Side-chain swaps in a nanobody against a nuclear transport factor 2 family protein

The starting design is a 118-residue nanobody (VHH), modelled against a nuclear transport factor 2 family protein from Alphaproteobacteria. The target sequence may represent just one domain.

Target: MPSPSVLAAFVDLVHAGQFVEAYECFYAPSATVRENLEPPRVGLETLIAHERGVLARFKAVRGRAEAVLAAHDQVAINWVFEFDMGAGIVMTLEEMALQTWSGEKIVAERFYYDPAQMRPRGLEA

Starting nanobody: QVQLVESGGGLVRPGGSLRLSCAASGSTFSIYSMGWYRQAPGKQRELVARIFRDGSTNYADSVKGRFTISRDNAKNAVYLQMNSLKPEDTAVYYCNALVIGDGARFYWGQGTQVTVSS

Co-folded model of the target and the binder:
């Protein structure tokens, strides 16, 4: 189970937009990440490569934790991410992450979200 | 706050060895992990190796088996032993510390040049 300070530090890196650093500092080398029912991505270098690809597609990415729940070796986080596409268009993704920790490292993570959220919202204004 | 000073860089022939040192000073008891990153011209800075306060380590695949990160807690220092050096290891190497306290914060050294060339 991660200590409260380790968990807070992980969340702080995400709030600061330091997503690659969060992988480097808090994920085990063999960690897996799964989205909904898709096959998992496996291994830290694969996870980082995928994250760099996401970051390269957008003008900016911001994340905020709206809730963080921890019990035993599991952490659940309600994330809100904003993906700035430029030209005043922002995609918002609200999702739940369920993480399994081994000591102070994440070994598995699964994201749950409604894919319908992937429609841009900036044109509504 | 933490200050990091690297040393041990230089010019070496392929197949040679170097040992980098990083001395940490300031509020060092809050350091959660320390590591080495490198940046070659025109490339993004990349993780080389990181050592955590529980003694566990992470290495980039490109250096596994050739590089070893180690720590001396009494001296607040971290080391990178680099063996079997290749031209593609040429880069500026930066020491890095993650400090956990009232929030998370990274500290960086100024960098030390490593050049692997005939």
């Amino acid at each position: 189970m991660p200590s409260p300070s380790v968990l807070a530090a992980f969340v702080d890196l995400v709030h600061a937009g330091q997503f690659v650093e969060a992988y480097e500092c808090f994920y085990a080398p063999s960690a897996t990440v799964r989205e909904n029912l898709e096959p998992p991505r496996v291994g830290l270098e694969t996870l980082i490569a995928h994250e760099r690809g996401v970051l390269a597609r957008f003008k900016a990415v911001r994340g905020r934790a709206e809730a963080v729940l921890a019990a035993h070796d599991q952490v659940a986080i309600n994330w809100v991410f904003e993906f700035d596409m430029g030209a005043g268009i922002v995609m918002t993704l609200e999702e739940m992450a369920l993480q399994t920790w081994s000591g102070e490292k994440i070994v598995a993570e699964r994201f749950y979200y409604d894919p319908a959220q992937m429609r841009p919202r900036g044109l509504e204004a | 706050q933490v200050q990091l000073v690297e040393s041990g860089g230089g010019l070496v022939r392929p197949g040679g060895s170097l040992r980098l040192s990083c001395a940490a000073s300031g509020s060092t008891f809050s350091i959660y992990s320390m590591g080495w990153y490198r940046q070659a011209p025109g490339k993004q800075r990349e993780l080389v190796a990181r050592i955590f306060r529980d003694g566990s380590t992470n290495y980039a695949d490109s250096v596994k088996g050739r590089f070893t990160i180690s720590r001396d807690n009494a001296k607040n220092a971290v080391y990178l032993q680099m063996n079997s050096l290749k031209p593609e290891d040429t880069a500026v190497y930066y020491c890095n510390a993650l400090v956990i306290g009232d929030g998370a914060r990274f500290y960086w050294g100024q960098g030390t040049q490593v050049t692997v060339s005939s």

Every structure and binding verdict here comes from computation, not from experiment. Residues are numbered sequentially along each chain, rather than by an antibody scheme.

The nanobody meets a largely helical surface with its CDR loops and part of its framework. In CDR3, Leu98 rests on the target's Cys25 and Phe26, and Ile100 on its Ser5 and Ala9. Ala104 touches target Ala9 and makes a backbone hydrogen bond to Asp12, while Phe106 lies across target Leu13, Gln18, Glu21 and Cys25. In CDR2, Arg50 and Phe52 both meet target Cys25, Phe52 also reaches Lys105, and Asn58 sits against Pro29. Tyr32 of CDR1 touches target Val6 and Phe26 and hydrogen-bonds to Glu104. From the framework, Tyr37 and Leu47 engage target Glu24, Gln44 engages Arg52, and Asp61 engages Glu45.

Each mutant is built on, and compared with, the working design, meaning the best one so far. All swaps are in the nanobody.

Mutant 1. I'd call Phe106 to His a heavy loser for predicted binding. The phenyl ring of this CDR3 residue covers target Leu13, Gln18, Glu21 and Cys25, but with histidine the model finds no dependable placement for the nanobody. Histidine keeps a flat ring while adding polar nitrogens, which may be costly to bury beside Leu13. The starting design remains the working design.

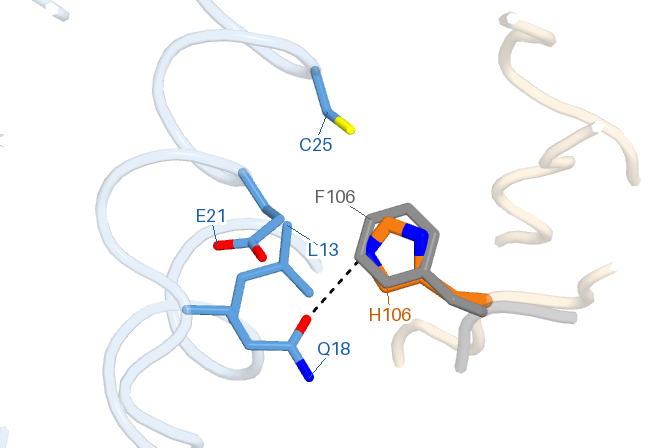
Phe106 to His near target Leu13, Gln18, Glu21 and Cys25, with the old side chain gray, the new one orange and target residues blue, as in all the close-ups. Each close-up shows one of several predicted models, with close polar atoms joined by dashes; only those that persist from model to model count as bonds in the text.

Mutant 2. Asn58 to Gln with Leu98 to Gln yields a binder predicted to grip the target far less firmly than the working design. Asn58 in CDR2 normally touches target Pro29, and Leu98 in CDR3 covers Cys25 and Phe26; the mutant has no settled position. A polar amide over that hydrophobic patch is a plausible cause, though the swaps cannot be judged separately. Both are dropped.

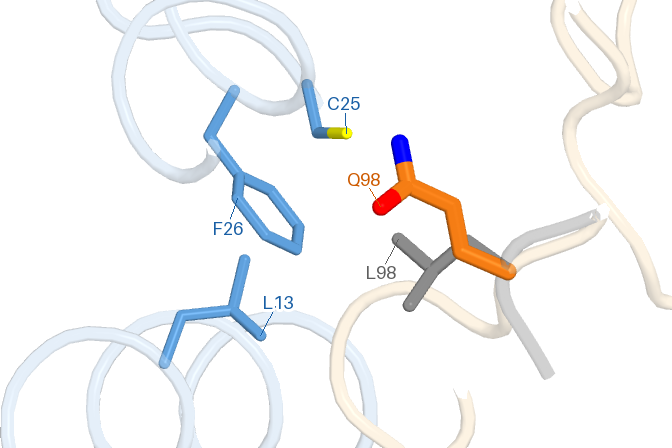
Leu98 to Gln, with the mutant laid onto the earlier design's pose, beside target Leu13, Cys25 and Phe26.

Mutant 3. After Leu98 to Ile, the binder is expected to bind much more loosely. Leucine's fit against target Cys25 and Phe26 gives way to an uncertain docking, although isoleucine has the same size and similar greasiness. Isoleucine branches closer to the backbone, so I infer that shape matters here as well as hydrophobicity. Leu98 stays.

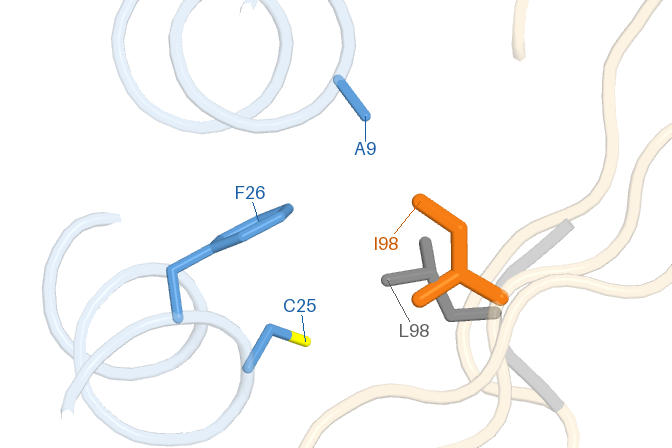
Leu98 to Ile, shown with target Ala9, Cys25 and Phe26.

Mutant 4. With Met34 to Thr and Phe106 to Ile, predicted affinity for the target increases. Position 34 in CDR1 makes no lasting target contact with either side chain. Ile106 keeps the contacts with target Leu13 and Glu21 and gives up those with Gln18 and Cys25, so a smaller footprint can accompany a better result. Alongside the histidine mutant, this suggests that position 106 needs nonpolar character more than it needs a ring. Neither swap can take the credit alone, and both enter the working design.

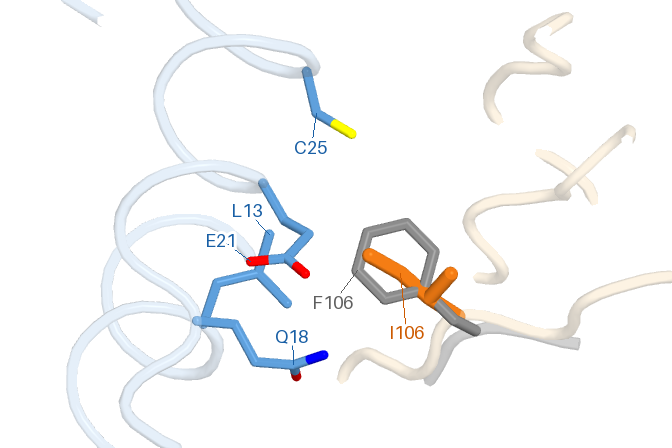
Phe106 to Ile among target Leu13, Gln18, Glu21 and Cys25.

Mutant 5. The computed binding verdict on Phe52 to Trp with Ala104 to Tyr: worsened. Trp52 in CDR2 retains target Cys25 and Lys105 and adds a hydrogen bond to the Cys25 backbone. Tyr104 in CDR3 leans on target Asp12 and Leu13 and hydrogen-bonds to Gln18, but loses alanine's Ala9 contact and the backbone bond to Asp12.

The effects spread. Nanobody Tyr32 trades its hydrogen bond to the target's Glu104 side chain for one to that residue's backbone and gains contact with Phe26, while Arg50 gains a bond to the Glu24 backbone. Ile106 leaves target Leu13, and framework Arg45 loses a backbone bond to target Arg52. The larger rings may win their new contacts by displacing more useful ones. Neither is kept.

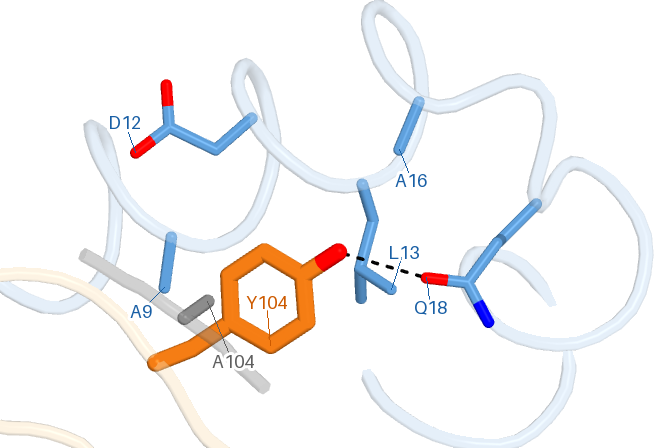
Ala104 to Tyr, shown with target Ala9, Asp12, Leu13, Ala16 and Gln18.

Mutant 6. I'd call Leu98 to Tyr a major loser for modelled binding. Where leucine sits against target Cys25 and Phe26, tyrosine leaves the complex without a reliable arrangement. A rigid ring tipped with a hydroxyl is probably too bulky, and perhaps too polar, for this spot. The working design is unchanged.

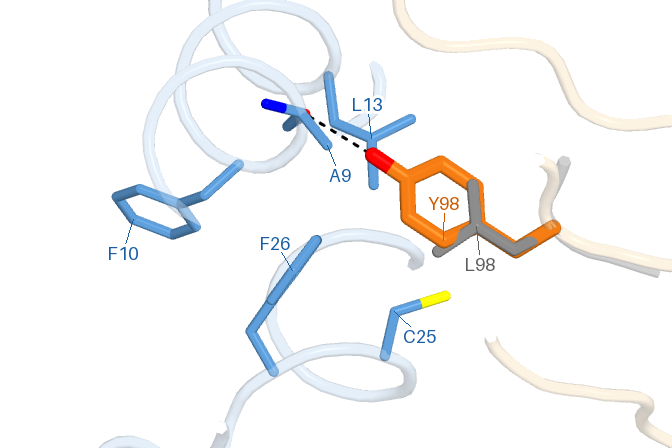
Leu98 to Tyr beside target Ala9, Phe10, Leu13, Cys25 and Phe26.

Mutant 7. Arg50 to Tyr yields a binder expected to hold the target far less firmly than the working design. This CDR2 arginine touches target Cys25, and with tyrosine the model cannot place the nanobody convincingly. The swap removes both flexibility and a positive charge near the target's acidic Glu24. Either could matter, although the charge argument rests on proximity, since the working design shows no salt bridge there. Arg50 stays.

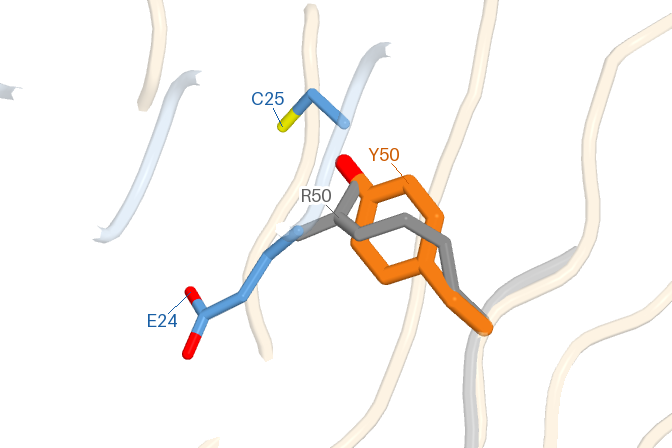
Arg50 to Tyr, with the mutant laid onto the earlier design's pose, next to target Glu24 and Cys25.

Mutant 8. After Ala104 to Met, modelled binding is much looser. Alanine tucks against target Ala9 with its backbone bonded to Asp12, whereas the methionine mutant has no trustworthy binding mode. A small side chain may be what lets this part of CDR3 approach the helix closely. That fits mutant 5, where Tyr104 is accommodated but the backbone bond is lost. The swap is dropped.

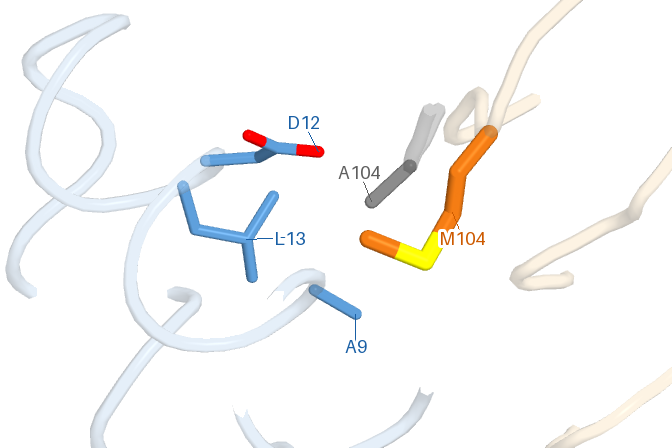
Ala104 to Met, with the mutant laid onto the earlier design's pose, near target Ala9, Asp12 and Leu13.

Mutant 9. With Phe52 to Leu and Leu98 to Met, predicted affinity is roughly maintained. Leu52 still touches target Cys25 but no longer reaches Lys105. Met98 keeps target Cys25 and Phe26 and extends to Leu13, perhaps because a flexible, nonpolar chain can adapt where isoleucine and tyrosine cannot.

The nanobody also shifts on the target. Its Arg50 forms a salt bridge with target Glu24, while its Tyr37 loses the hydrogen bond to that residue. Its Tyr32 gives up target Val6 and the Glu104 hydrogen bond, gaining Phe26 and a bond to the Cys25 backbone. Gains and losses seem to cancel, and the working design stays as it is.

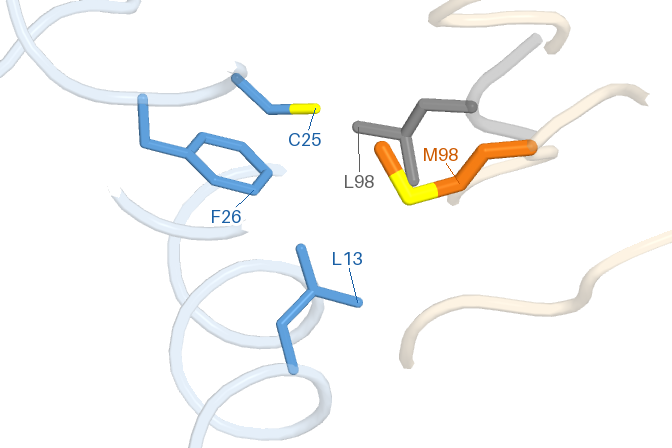
Leu98 to Met, shown with target Leu13, Cys25 and Phe26.

Mutant 10. The computed binding verdict on Asn58 to Gln with Ala104 to Tyr: sharply worsened. The original residues meet target Pro29 and the Ala9/Asp12 stretch of helix, respectively, and the mutant yields no clear docking. Each swap has already appeared in a different losing pair. Extra length at either position could be responsible, but neither swap is isolated, and neither is carried forward.

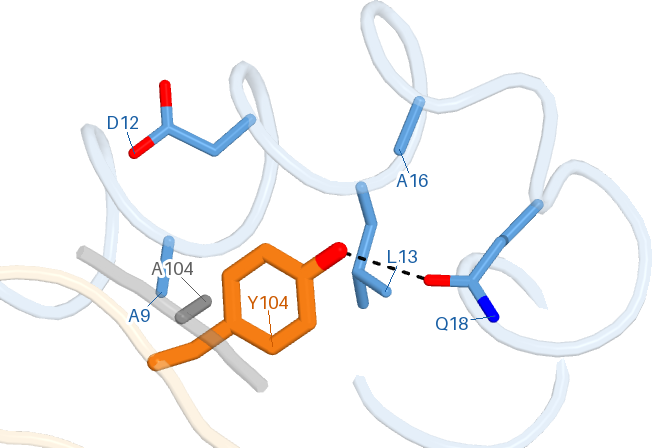
Ala104 to Tyr near target Ala9, Asp12, Leu13, Ala16 and Gln18.

Mutant 11. I'd call Gly101 to Arg a winner for predicted binding. Neither residue makes a persistent target contact from this CDR3 position, but the neighbours adjust: Ala104 gains target Leu13, and Ile100 loses target Ser5. Replacing glycine may restrict the loop's shape, or the positive charge may suit this acidic surface from a distance. The contacts do not establish either explanation. Arg101 joins the working design.

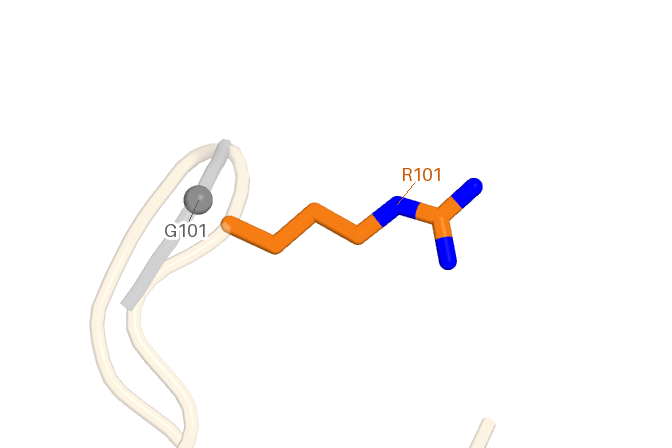
Gly101 to Arg, with no target residue close enough to be drawn.

Mutant 12. Arg50 to Asn with Phe52 to Gln yields a binder modelled to grip far less firmly than the working design. Both original CDR2 side chains lie against target Cys25, with Phe52 also on Lys105, and the double amide mutant cannot be positioned with any assurance. It removes a charge and much nonpolar surface at once, so either loss could be to blame. Both swaps are discarded.

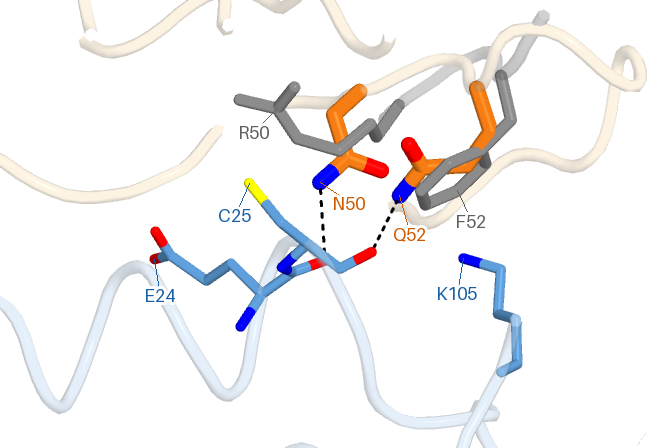
Arg50 to Asn and Phe52 to Gln beside target Glu24, Cys25 and Lys105.

Mutant 13. After Phe29 to Ser, the binder is predicted to bind more tightly. This CDR1 position has no regular contact with the target before or after, so the contacts do not explain the gain. An indirect effect on the loop that carries nanobody Tyr32 is conceivable. Ser29 is carried into the working design.

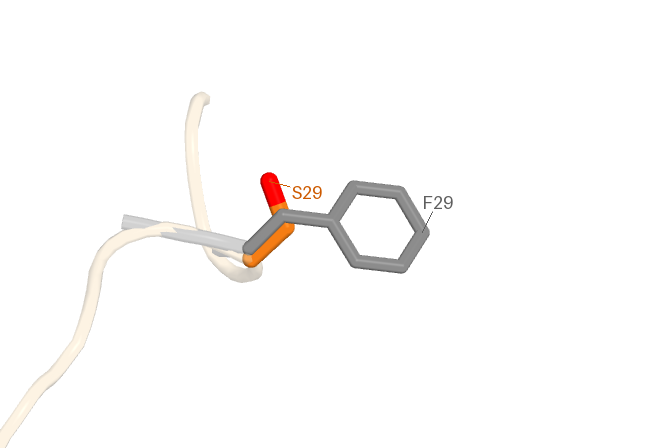
Phe29 to Ser, with no target residue near enough to appear.

Mutant 14. With Asn58 to Val, predicted affinity for the target decreases. Valine touches target Pro29 just as asparagine does, so no lost contact accounts for the drop, and a greasier partner for proline brings no evident benefit. Since both mutants carrying the longer glutamine also lose, the position may prefer asparagine's particular combination of short reach and polarity. Asn58 stays.

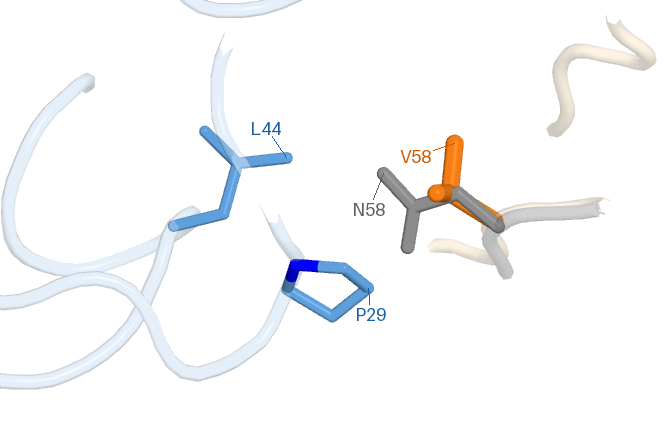
Asn58 to Val, shown with target Pro29 and Leu44.

Mutant 15. The computed binding verdict on Tyr32 to Leu with Leu98 to Lys: greatly worsened. In the working design, Tyr32 touches target Val6 and hydrogen-bonds to Glu104, and Leu98 covers Cys25 and Phe26; the mutant has no well-defined placement. Leucine cannot supply tyrosine's side-chain hydrogen bond, and lysine brings a charge to a hydrophobic patch. Either may be damaging, and neither is kept.

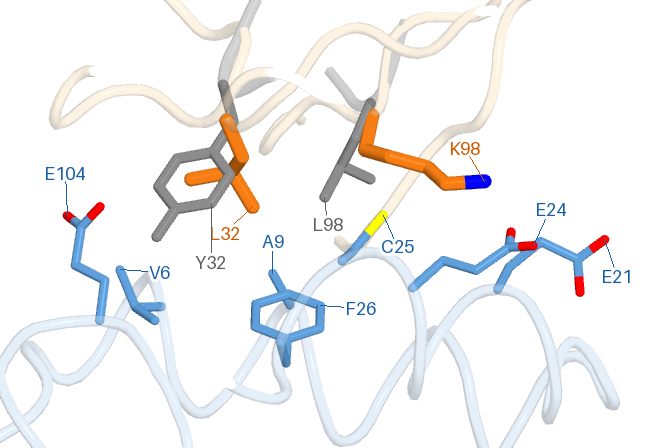
Tyr32 to Leu and Leu98 to Lys among target Val6, Ala9, Glu21, Glu24, Cys25, Phe26 and Glu104.

Mutant 16. I'd call Arg50 to Phe a severe loser for predicted binding. Arginine's contact with target Cys25 again gives way to an unresolved docking. Phenylalanine fares like tyrosine, so the hydroxyl is unlikely to be the problem in mutant 7. Every replacement here, including asparagine, removes a long, flexible, positive side chain near target Glu24, which is the likelier common cause. Arg50 is retained.

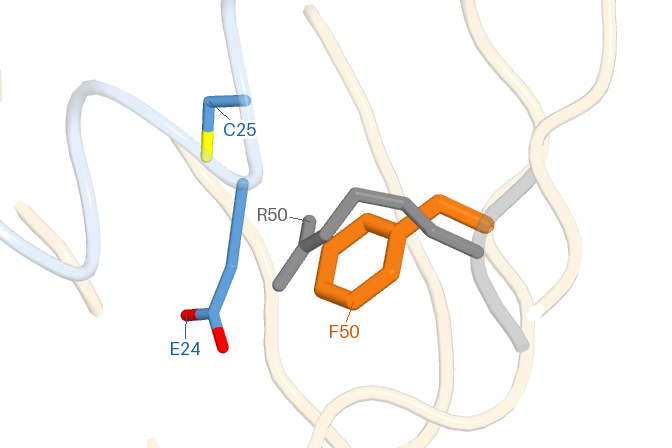
Arg50 to Phe next to target Glu24 and Cys25.

The best design overall is mutant 13, which carries Phe29 to Ser, Met34 to Thr, Gly101 to Arg and Phe106 to Ile. It is predicted to bind far better than the starting design, and its interface is modelled with confidence.

Final nanobody: QVQLVESGGGLVRPGGSLRLSCAASGSTSSIYSTGWYRQAPGKQRELVARIFRDGSTNYADSVKGRFTISRDNAKNAVYLQMNSLKPEDTAVYYCNALVIRDGARIYWGQGTQVTVSS

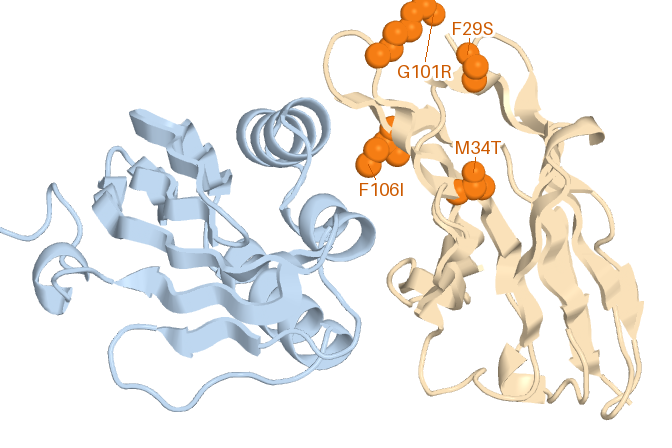
The whole final complex, with the target pale blue, the nanobody pale orange and the side chains that differ from the start as orange spheres.

The predictions favor closely fitted nonpolar side chains against the target's Leu13, Cys25 and Phe26. Nanobody position 98 suits leucine, with methionine tolerated alongside Leu52. Position 106 suits a hydrophobic residue, with isoleucine preferred when paired with Thr34. Position 104 does best as alanine, close to target Ala9 and Leu13 and with its backbone bonded to Asp12. In CDR2, the predictions favor Arg50 and a hydrophobic residue such as Phe52 over target Cys25, and Asn58 beside Pro29.

Around that centre, the final model has nanobody Tyr32 hydrogen-bonded to target Glu104, Tyr37 to Glu24 and Ser56 to Lys105, with backbone bonds from Arg45 to target Arg52 and from Asp61 to Glu45. None of these is tested by a swap of its own. Away from direct contact, Ser29 and Arg101 each improve predicted binding, so loop positions that never touch the target deserve attention too.

The predictions argue against isoleucine or tyrosine at 98, histidine at 106, aromatic rings at 50, valine at 58 and larger side chains at 104. On the weaker evidence of paired swaps, they also disfavor polar or charged residues at 98 and glutamine at 52 or 58.